The starting design is a 122-residue nanobody set against a bacterial DUF2283 domain-containing protein, with its three binding loops lying over the target's strands and the loops beside them. Structures and outcomes here are computed, so every verdict on binding is a prediction drawn from a modelled interface.

Target: MAEMTLPRALIAPLLAVPARHFWIDYDEQADVLYISFRKPQQANDSVMEEEDFIYHYHDSEVVGITVLNASTKS

Starting design: QVQLQESGGGLVQAGGSLRLSCAASGRTSSIFAMGWFRQAPGKEREFVAAVSTSDGTTYNADSVKGRFTISRDNAKNTVSLQMNSLKPEDTAVYYCAAGAAAPRNEEYVQYWGQGTQVTVSS

Backbone model:
């Protein structure tokens, strides 16, 4: 692909997330997607809320999400 | 809330072997991957190996592939690094690392150990 574009279908789901900032890193070799809602995250607890979805908390605030096997999620 | 303690470092001759261990304590249920980074004098800290606690998948840096083997004892919250065929270039401080996924990028490491010195003499 010679041109980067953003699928329009992504906009509404992103706006539904109650966060003003998103940092997203994809580790292709590990197939792991890192999503941060603040940097540094400073998470003090992490919980796998469902298979392959790890939520990072600072106290009671979600500060990031790590998605394992990201390419297999639809 | 998680403490990591390394052990097993030391001095060894080139071609020799060492086994590093790292024990995790505290709120270990929040750890989903453990691994090792290393830093040689004058160099940046680099990834060595990691293992996922969820599915056991292991990752190795190319520079150690075939020589180092990472393993984890889930019941004891420990990770071990078996280092074979050691070279002088492997001389470094080895740090245990833990986080949510295979911590190949140190930006996503949540907890670090204090480090253990490995010195490989020629």
């Amino acid at each position: 692909m010679a041109e980067m574009t953003l699928p329009r279908a992504l906009i509404a789901p992103l706006l539904a997330v109650p966060a003003r900032h998103f940092w997203i890193d994809y580790d292709e070799q590990a197939d792991v997607l890192y999503i941060s809602f603040r940097k540094p995250q400073q998470a003090n607890d992490s919980v796998m809320e469902e298979e392959d979805f790890i939520y990072h908390y600072h106290d009671s605030e979600v500060v990031g999400i790590t998605v394992l096997n990201a390419s297999t999620k639809s | 809330q998680v403490q990591l303690q390394e052990s097993g470092g030391g001095l060894v001759q080139a071609g020799g072997s060492l086994r590093l261990s790292c024990a995790a304590s505290g709120r270990t249920s929040s750890i989903f991957a453990m691994g090792w980074f290393r830093q040689a004098p004058g160099k940046e800290r680099e990834f060595v190996a990691a293992v996922s606690t969820s599915d056991g998948t292991t990752y190795n840096a190319d520079s150690v592939k075939g020589r180092f083997t990472i393993s984890r004892d889930n019941a004891k919250n420990t990770v071990s690094l078996q280092m074979n065929s050691l070279k002088p270039e492997d001389t470094a401080v080895y740090y245990c690392a833990a986080g949510a996924a295979a911590p190949r990028n140190e930006e996503y490491v949540q907890y670090w150990g204090q480090g253990t010195q490995v010195t490989v003499s020629s």

Numbering is sequential along each chain, without an antibody scheme, and residues belong to the nanobody unless marked as the target's. CDR1 forms a salt bridge from R27 to target D45, with S30 and F32 resting nearby. CDR2 reaches target A30 through Y59. CDR3 sets A100 and A101 against the strands, pairs R104 with target D27 and E107 with target K39, and lays Y108 across target D25 and Y34. This is the first working design, the best so far, from which each round is made and against which it is judged.

Round 1 combines Y59F and Y108A. Y59 leans on target A30, while Y108 hydrogen-bonds to target D25 and lies against both it and Y34. The pair ranks far worse, and the model cannot place it with confidence. Losing the whole ring at 108 seems more disruptive than losing a hydroxyl at 59, though the two effects cannot be separated.

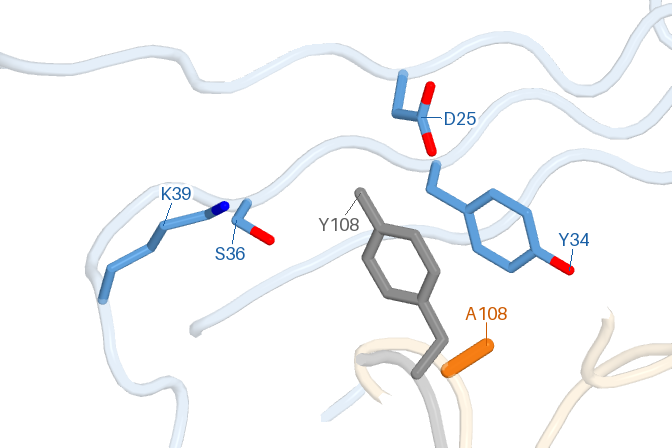
Y108A beside target D25, Y34, S36 and K39, with the old side chain gray, the new one orange and the target's residues blue. The close-ups each come from a single predicted structure, whose polar contacts are dashed; the text follows the consensus of the predictions, so the two can differ.

Round 2 makes R104P and Y108I. Besides its salt bridge to target D27, R104 hydrogen-bonds to target Q29, and Y108 again gives up its place on target D25 and Y34. The result ranks far worse, with no reliable binding position. Neither new side chain can donate a hydrogen bond, which probably matters beside these aspartates.

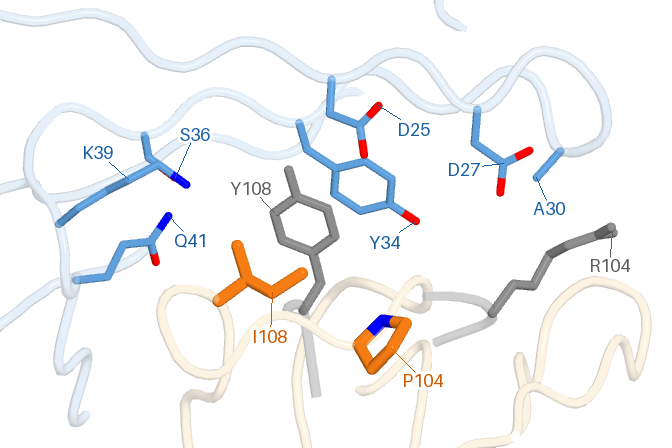
Y108I and R104P near target D25, D27 and Y34.

Round 3 pairs F32I with R104T. F32 nestles among target S46, V47, M48 and I54, and R104 holds target D27 and Q29. This variant ranks far worse and finds no settled placement. Isoleucine lacks the broad ring, and threonine lacks arginine's reach and charge, so either could be responsible.

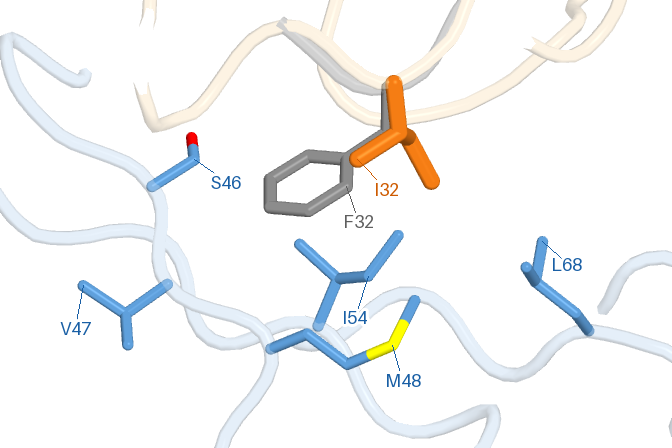
F32I, overlaid on the working design's pose, with target S46, V47, M48 and I54.

Round 4 brings E106S and Q110R to CDR3. E106 has no lasting contact with the target, and Q110 hydrogen-bonds to target S46. The ranking is about the same, so the working design stays. S106 remains out of contact, R110 only grazes target A43, and R104 settles against target D27. The hydrogen bond from Q110 appears dispensable.

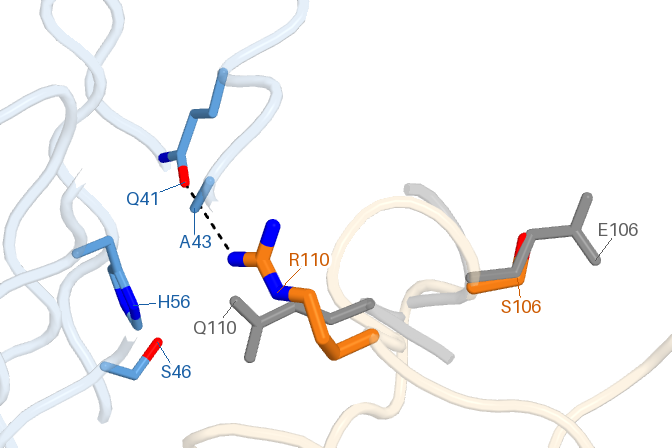
Q110R and E106S with target Q41, A43, S46 and H56.

In round 5, Y108R joins Q110R, replacing the ring on target D25 and Y34 and the glutamine bonded to target S46. The design ranks worse, and its placement is uncertain. Since Q110R was tolerated in round 4, suspicion falls on Y108R. Arginine could in principle pair with target D25, but that may not compensate for the missing ring.

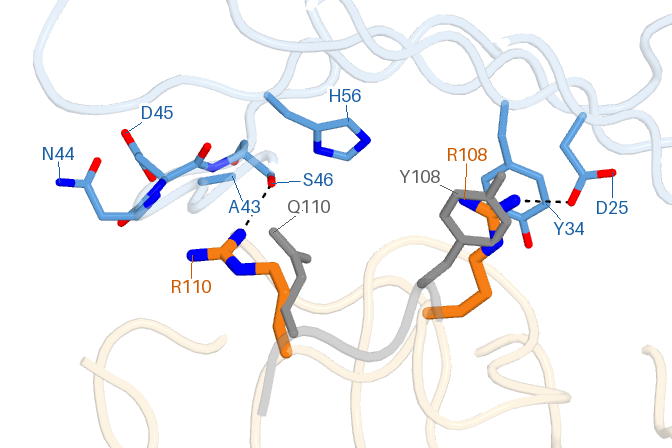
Y108R and Q110R with target D25, Y34, S46 and H56.

Round 6 tests F32L alone, at the largely hydrophobic patch formed by target S46, V47, M48 and I54. It ranks worse, and no dependable pose emerges. Leucine is also nonpolar, so the loss suggests that this patch needs the size or flat shape of phenylalanine.

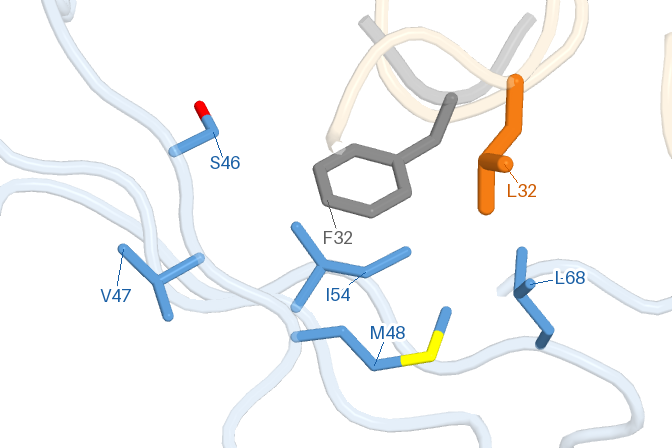
F32L among target S46, V47, M48 and I54.

Round 7 takes F32L at the same patch and adds Y59G, removing the side chain that rests on target A30. Together they rank far worse, again without a clear docking position. The drop exceeds that of F32L alone, which suggests that Y59 contributes, either through its contact or by supporting CDR2.

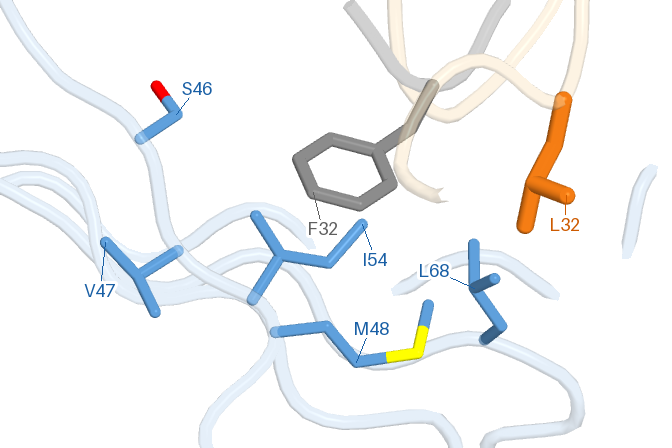
F32L with target V47, M48, I54 and L68.

Round 8 makes S30D, where the serine lies against target S46. The ranking is essentially unchanged, and the replacement is not kept. D30 sits near the like charge of target D45, while A100 gains contact with target T66. The repulsion may be mild or offset elsewhere, and position 30 seems tolerant.

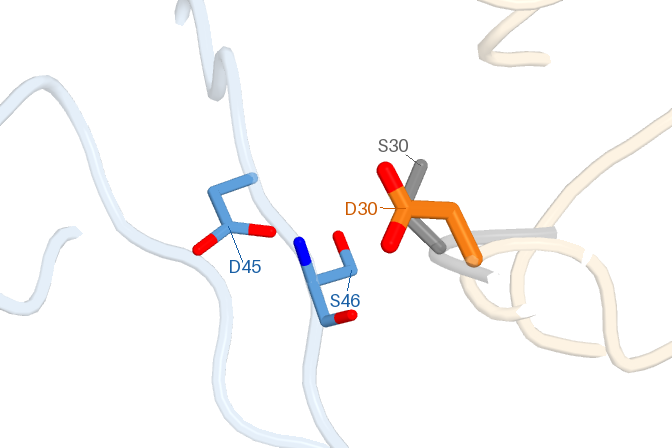
S30D next to target D45 and S46.

Round 9 enlarges a CDR3 residue with A101V. The alanine's methyl group meets target V32 and Y34. Valine ranks worse and leaves the model unsure where the nanobody sits. The likely explanation is a close fit with little room for a branched side chain.

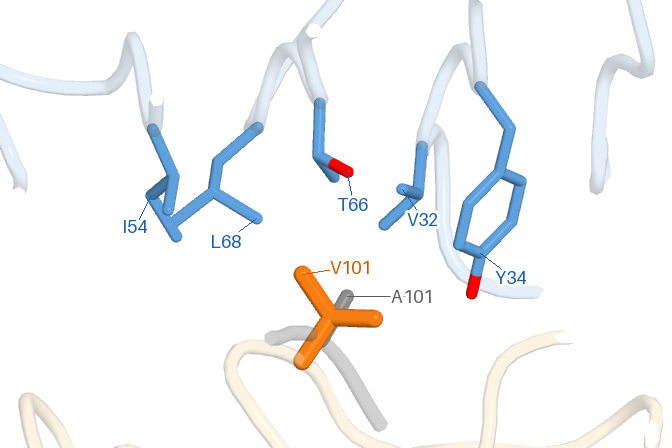
A101V facing target V32, Y34, I54 and T66.

Round 10 introduces S54K in CDR2 and Y108W in CDR3. S54 only brushes target L68, while Y108 lies on target D25 and Y34 and hydrogen-bonds to the former. The pair ranks better and becomes the working design.

K54 forms salt bridges with target E51 and D52, an acidic loop. W108 keeps the hydrogen bond and contacts of tyrosine and extends to target I35 and S36. Elsewhere, S30 bonds to target D45, A100 reaches target T66 and E107 moves away from target D25, while A102 loses its backbone hydrogen bond to target Y34. Both the added charge and the larger ring are plausible sources of the gain, and neither is tested alone.

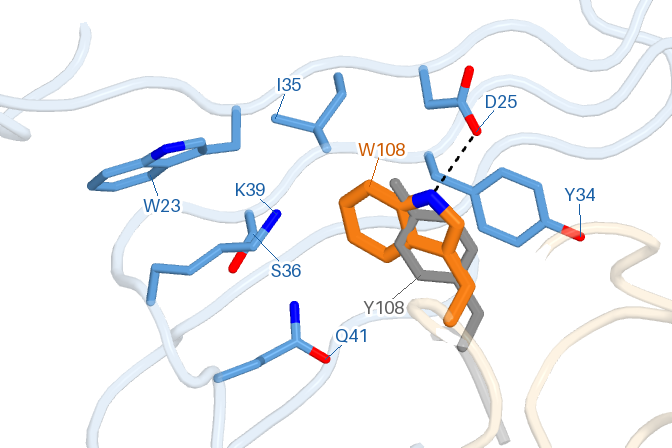
Y108W with target D25, Y34, I35 and S36.

Round 11 tries A100L, where alanine now touches target I54 and T66. It ranks worse. Leucine contacts target Y34 and H56 instead, and the A102 backbone bond returns, but A101 leaves target Y34 and W108 leaves target I35. The longer side chain seems to push its neighbours out of position.

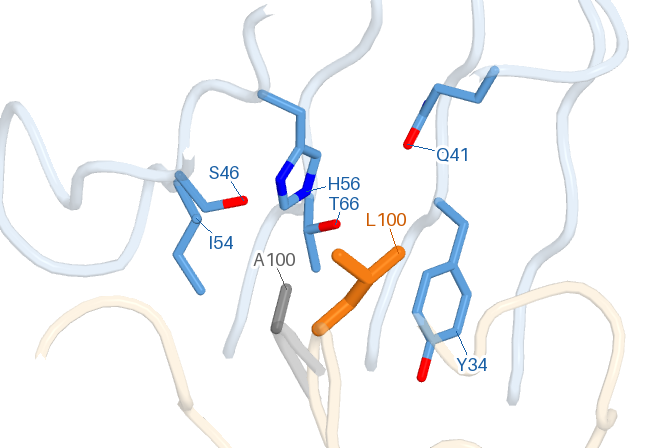
A100L among target Y34, I54, H56 and T66.

Round 12 applies F32L to the updated working design, whose F32 lies on target S46, M48 and I54. This time it ranks far worse, with no trustworthy pose. K54 and W108 apparently cannot make up for the missing ring in CDR1.

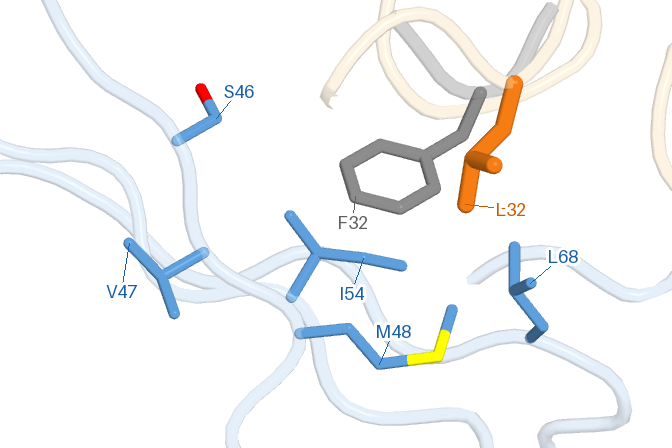
F32L beside target S46, M48 and I54.

Round 13 puts F32I on its own against those same target residues. Isoleucine also ranks far worse and cannot be placed reliably. With both aliphatic replacements faring poorly in isolation, the patch appears to favor an aromatic face.

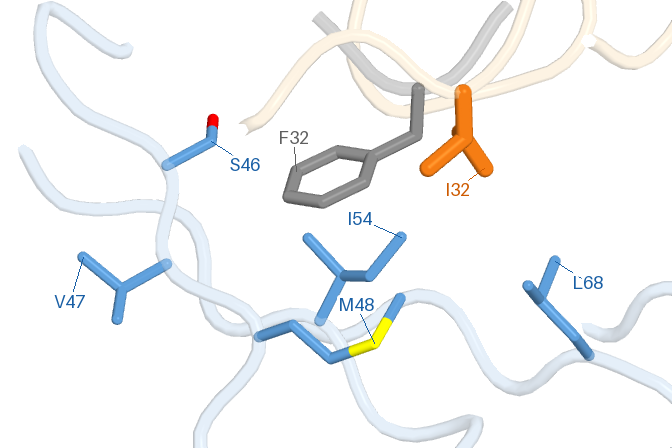
F32I beside target S46, M48 and I54.

Round 14 combines S30I and R104H. S30 hydrogen-bonds to target D45 and touches target S46, while R104 lies along target D27 and Q29, bonding to both. The variant ranks far worse, and its binding position is unresolved. Histidine is shorter than arginine and mostly uncharged, so it probably cannot sustain the salt bridge, although this round alone does not clear S30I.

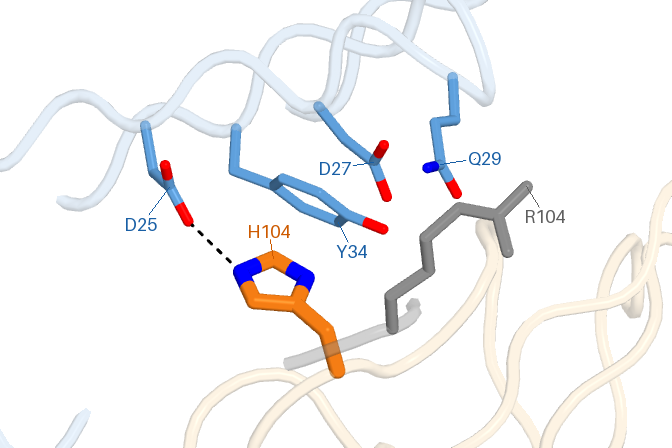
R104H near target D25, D27 and Q29.

Round 15 pairs S30I with P103L. The serine again starts at target D45 and S46, and the CDR3 proline has only glancing contact with target Y34. This combination ranks better, and both replacements enter the working design.

I30 rests on target D45 and S46, while L103 remains peripheral. R27 gains a hydrogen bond to the backbone of target N44, and N105 gains one to target D25. K54 loses target E51 but settles on target M48, A100 leaves target I54, and W108 leaves target I35. More surface at 30 or a freer backbone at 103 could explain the gain. The result also points to R104H as the problem in round 14.

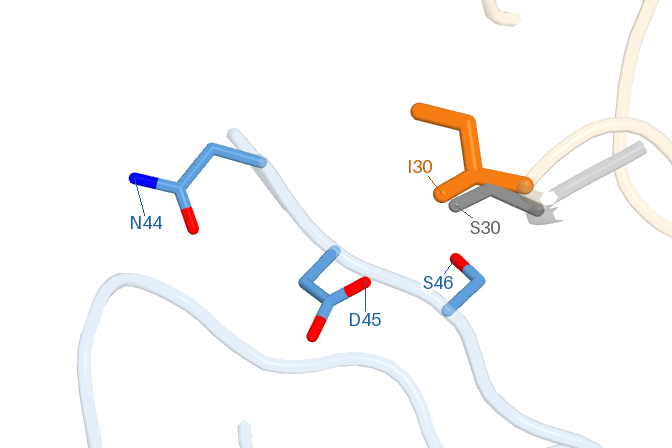
S30I with target N44, D45 and S46.

Round 16 makes E107Y and W108L. E107 forms a salt bridge with target K39, though it again lies near the like charge of target D25. W108 bonds to that aspartate and covers target Y34 and S36. The pair ranks far worse, with no convincing placement. Either loss could matter, and the result fits the poor showing of every variant without an aromatic residue at 108.

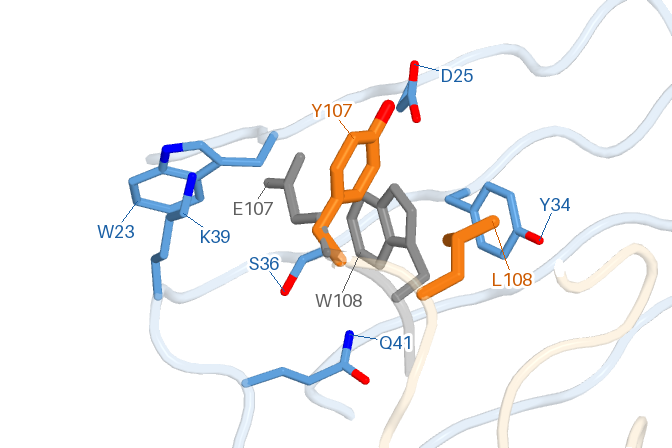
W108L and E107Y, overlaid on the working design's pose, with target D25, Y34, S36 and K39.

Round 17 changes CDR1 with R27K and I30Y. R27 holds target D45 and the backbone of target N44, and I30 lies on target D45 and S46. The design ranks worse. Y30 keeps those contacts and adds a hydrogen bond to target D45, but K27 makes no lasting contact. K54 also leaves target M48, while A100 regains target I54 and Q110 bonds to target S46. Losing arginine's forked, hydrogen-bonding tip is a plausible cost, though tyrosine's bulk may share the blame.

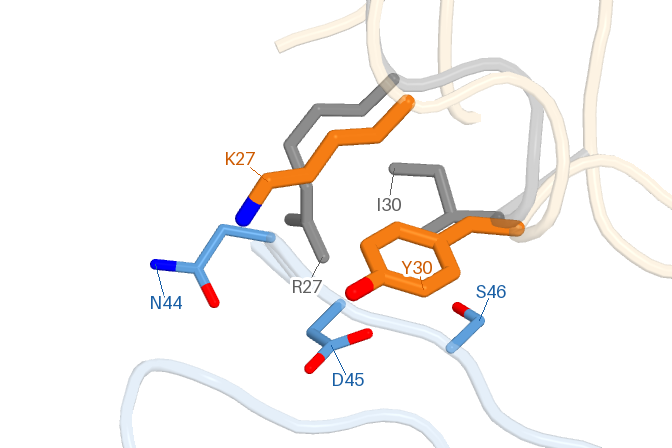
I30Y and R27K near target N44, D45 and S46.

Round 18 isolates R104Y, replacing the arginine engaged with target D27 and Q29. Tyrosine ranks far worse, and the model reaches no firm pose. It offers bulk and a hydrogen-bond donor but no charge, so the site probably depends on a long, positive side chain.

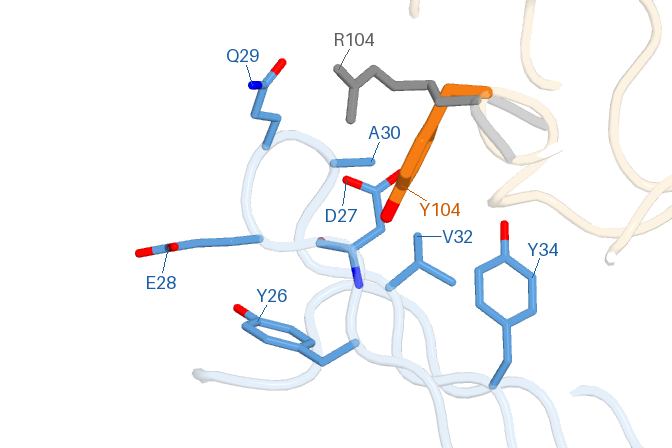
R104Y, overlaid on the working design's pose, with target D27, Q29 and A30.

Round 19 makes A100P, where alanine touches target T66. Proline ranks better and is kept. It holds on to target T66 and adds target Y34 and H56. Leucine reached these two as well, in an earlier working design, but gave up T66 and disturbed its neighbours. Proline's compact ring probably fills the space without crowding, and it may also stiffen CDR3.

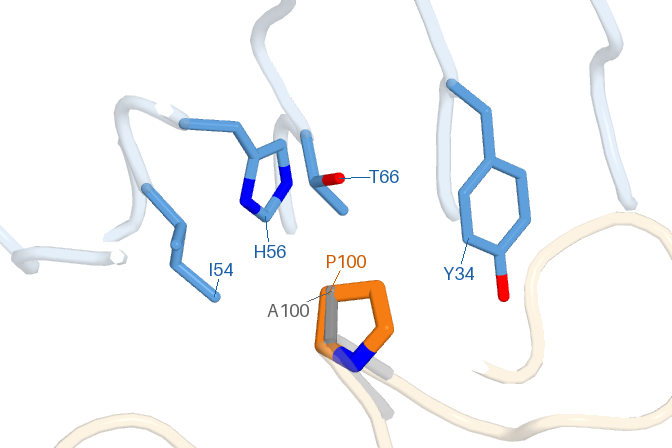
A100P among target Y34, I54, H56 and T66.

The best design overall is the one from round 19, carrying S30I, S54K, A100P, P103L and Y108W. It ranks far better than the start, although its predicted interface is only moderately confident.

Final design: QVQLQESGGGLVQAGGSLRLSCAASGRTSIIFAMGWFRQAPGKEREFVAAVSTKDGTTYNADSVKGRFTISRDNAKNTVSLQMNSLKPEDTAVYYCAAGPAALRNEEWVQYWGQGTQVTVSS

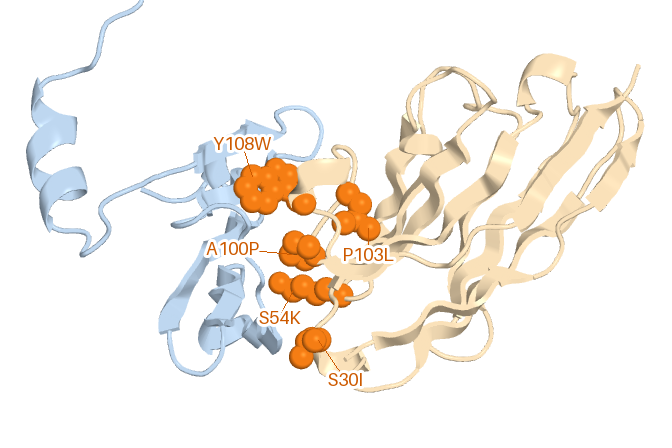
The final complex, with the target pale blue, the nanobody pale orange and the side chains that differ from the start as orange spheres.

For this target, the predictions favor aromatic rings on the strands and positive charges at the surrounding acidic residues. The firmest evidence is for phenylalanine at 32 against target M48 and I54, and arginine at 104 against target D27 and Q29. Between the strands and CDR3, they favor compact side chains: proline at 100 by target Y34, H56 and T66, and alanine at 101 by target V32 and Y34.

On evidence from paired replacements, they also favor an aromatic hydrogen-bond donor at 108, such as tryptophan, over target D25 and Y34. The same caution applies to arginine at 27 for target D45, lysine at 54 for target D52, isoleucine at 30, a ring at 59 and glutamate at 107 for target K39. Positions 106 and 110 look more forgiving. The changes predicted to cost most are stripping the rings from 32 or 108 and removing the charge at 104, with smaller penalties for leucine at 100 or valine at 101.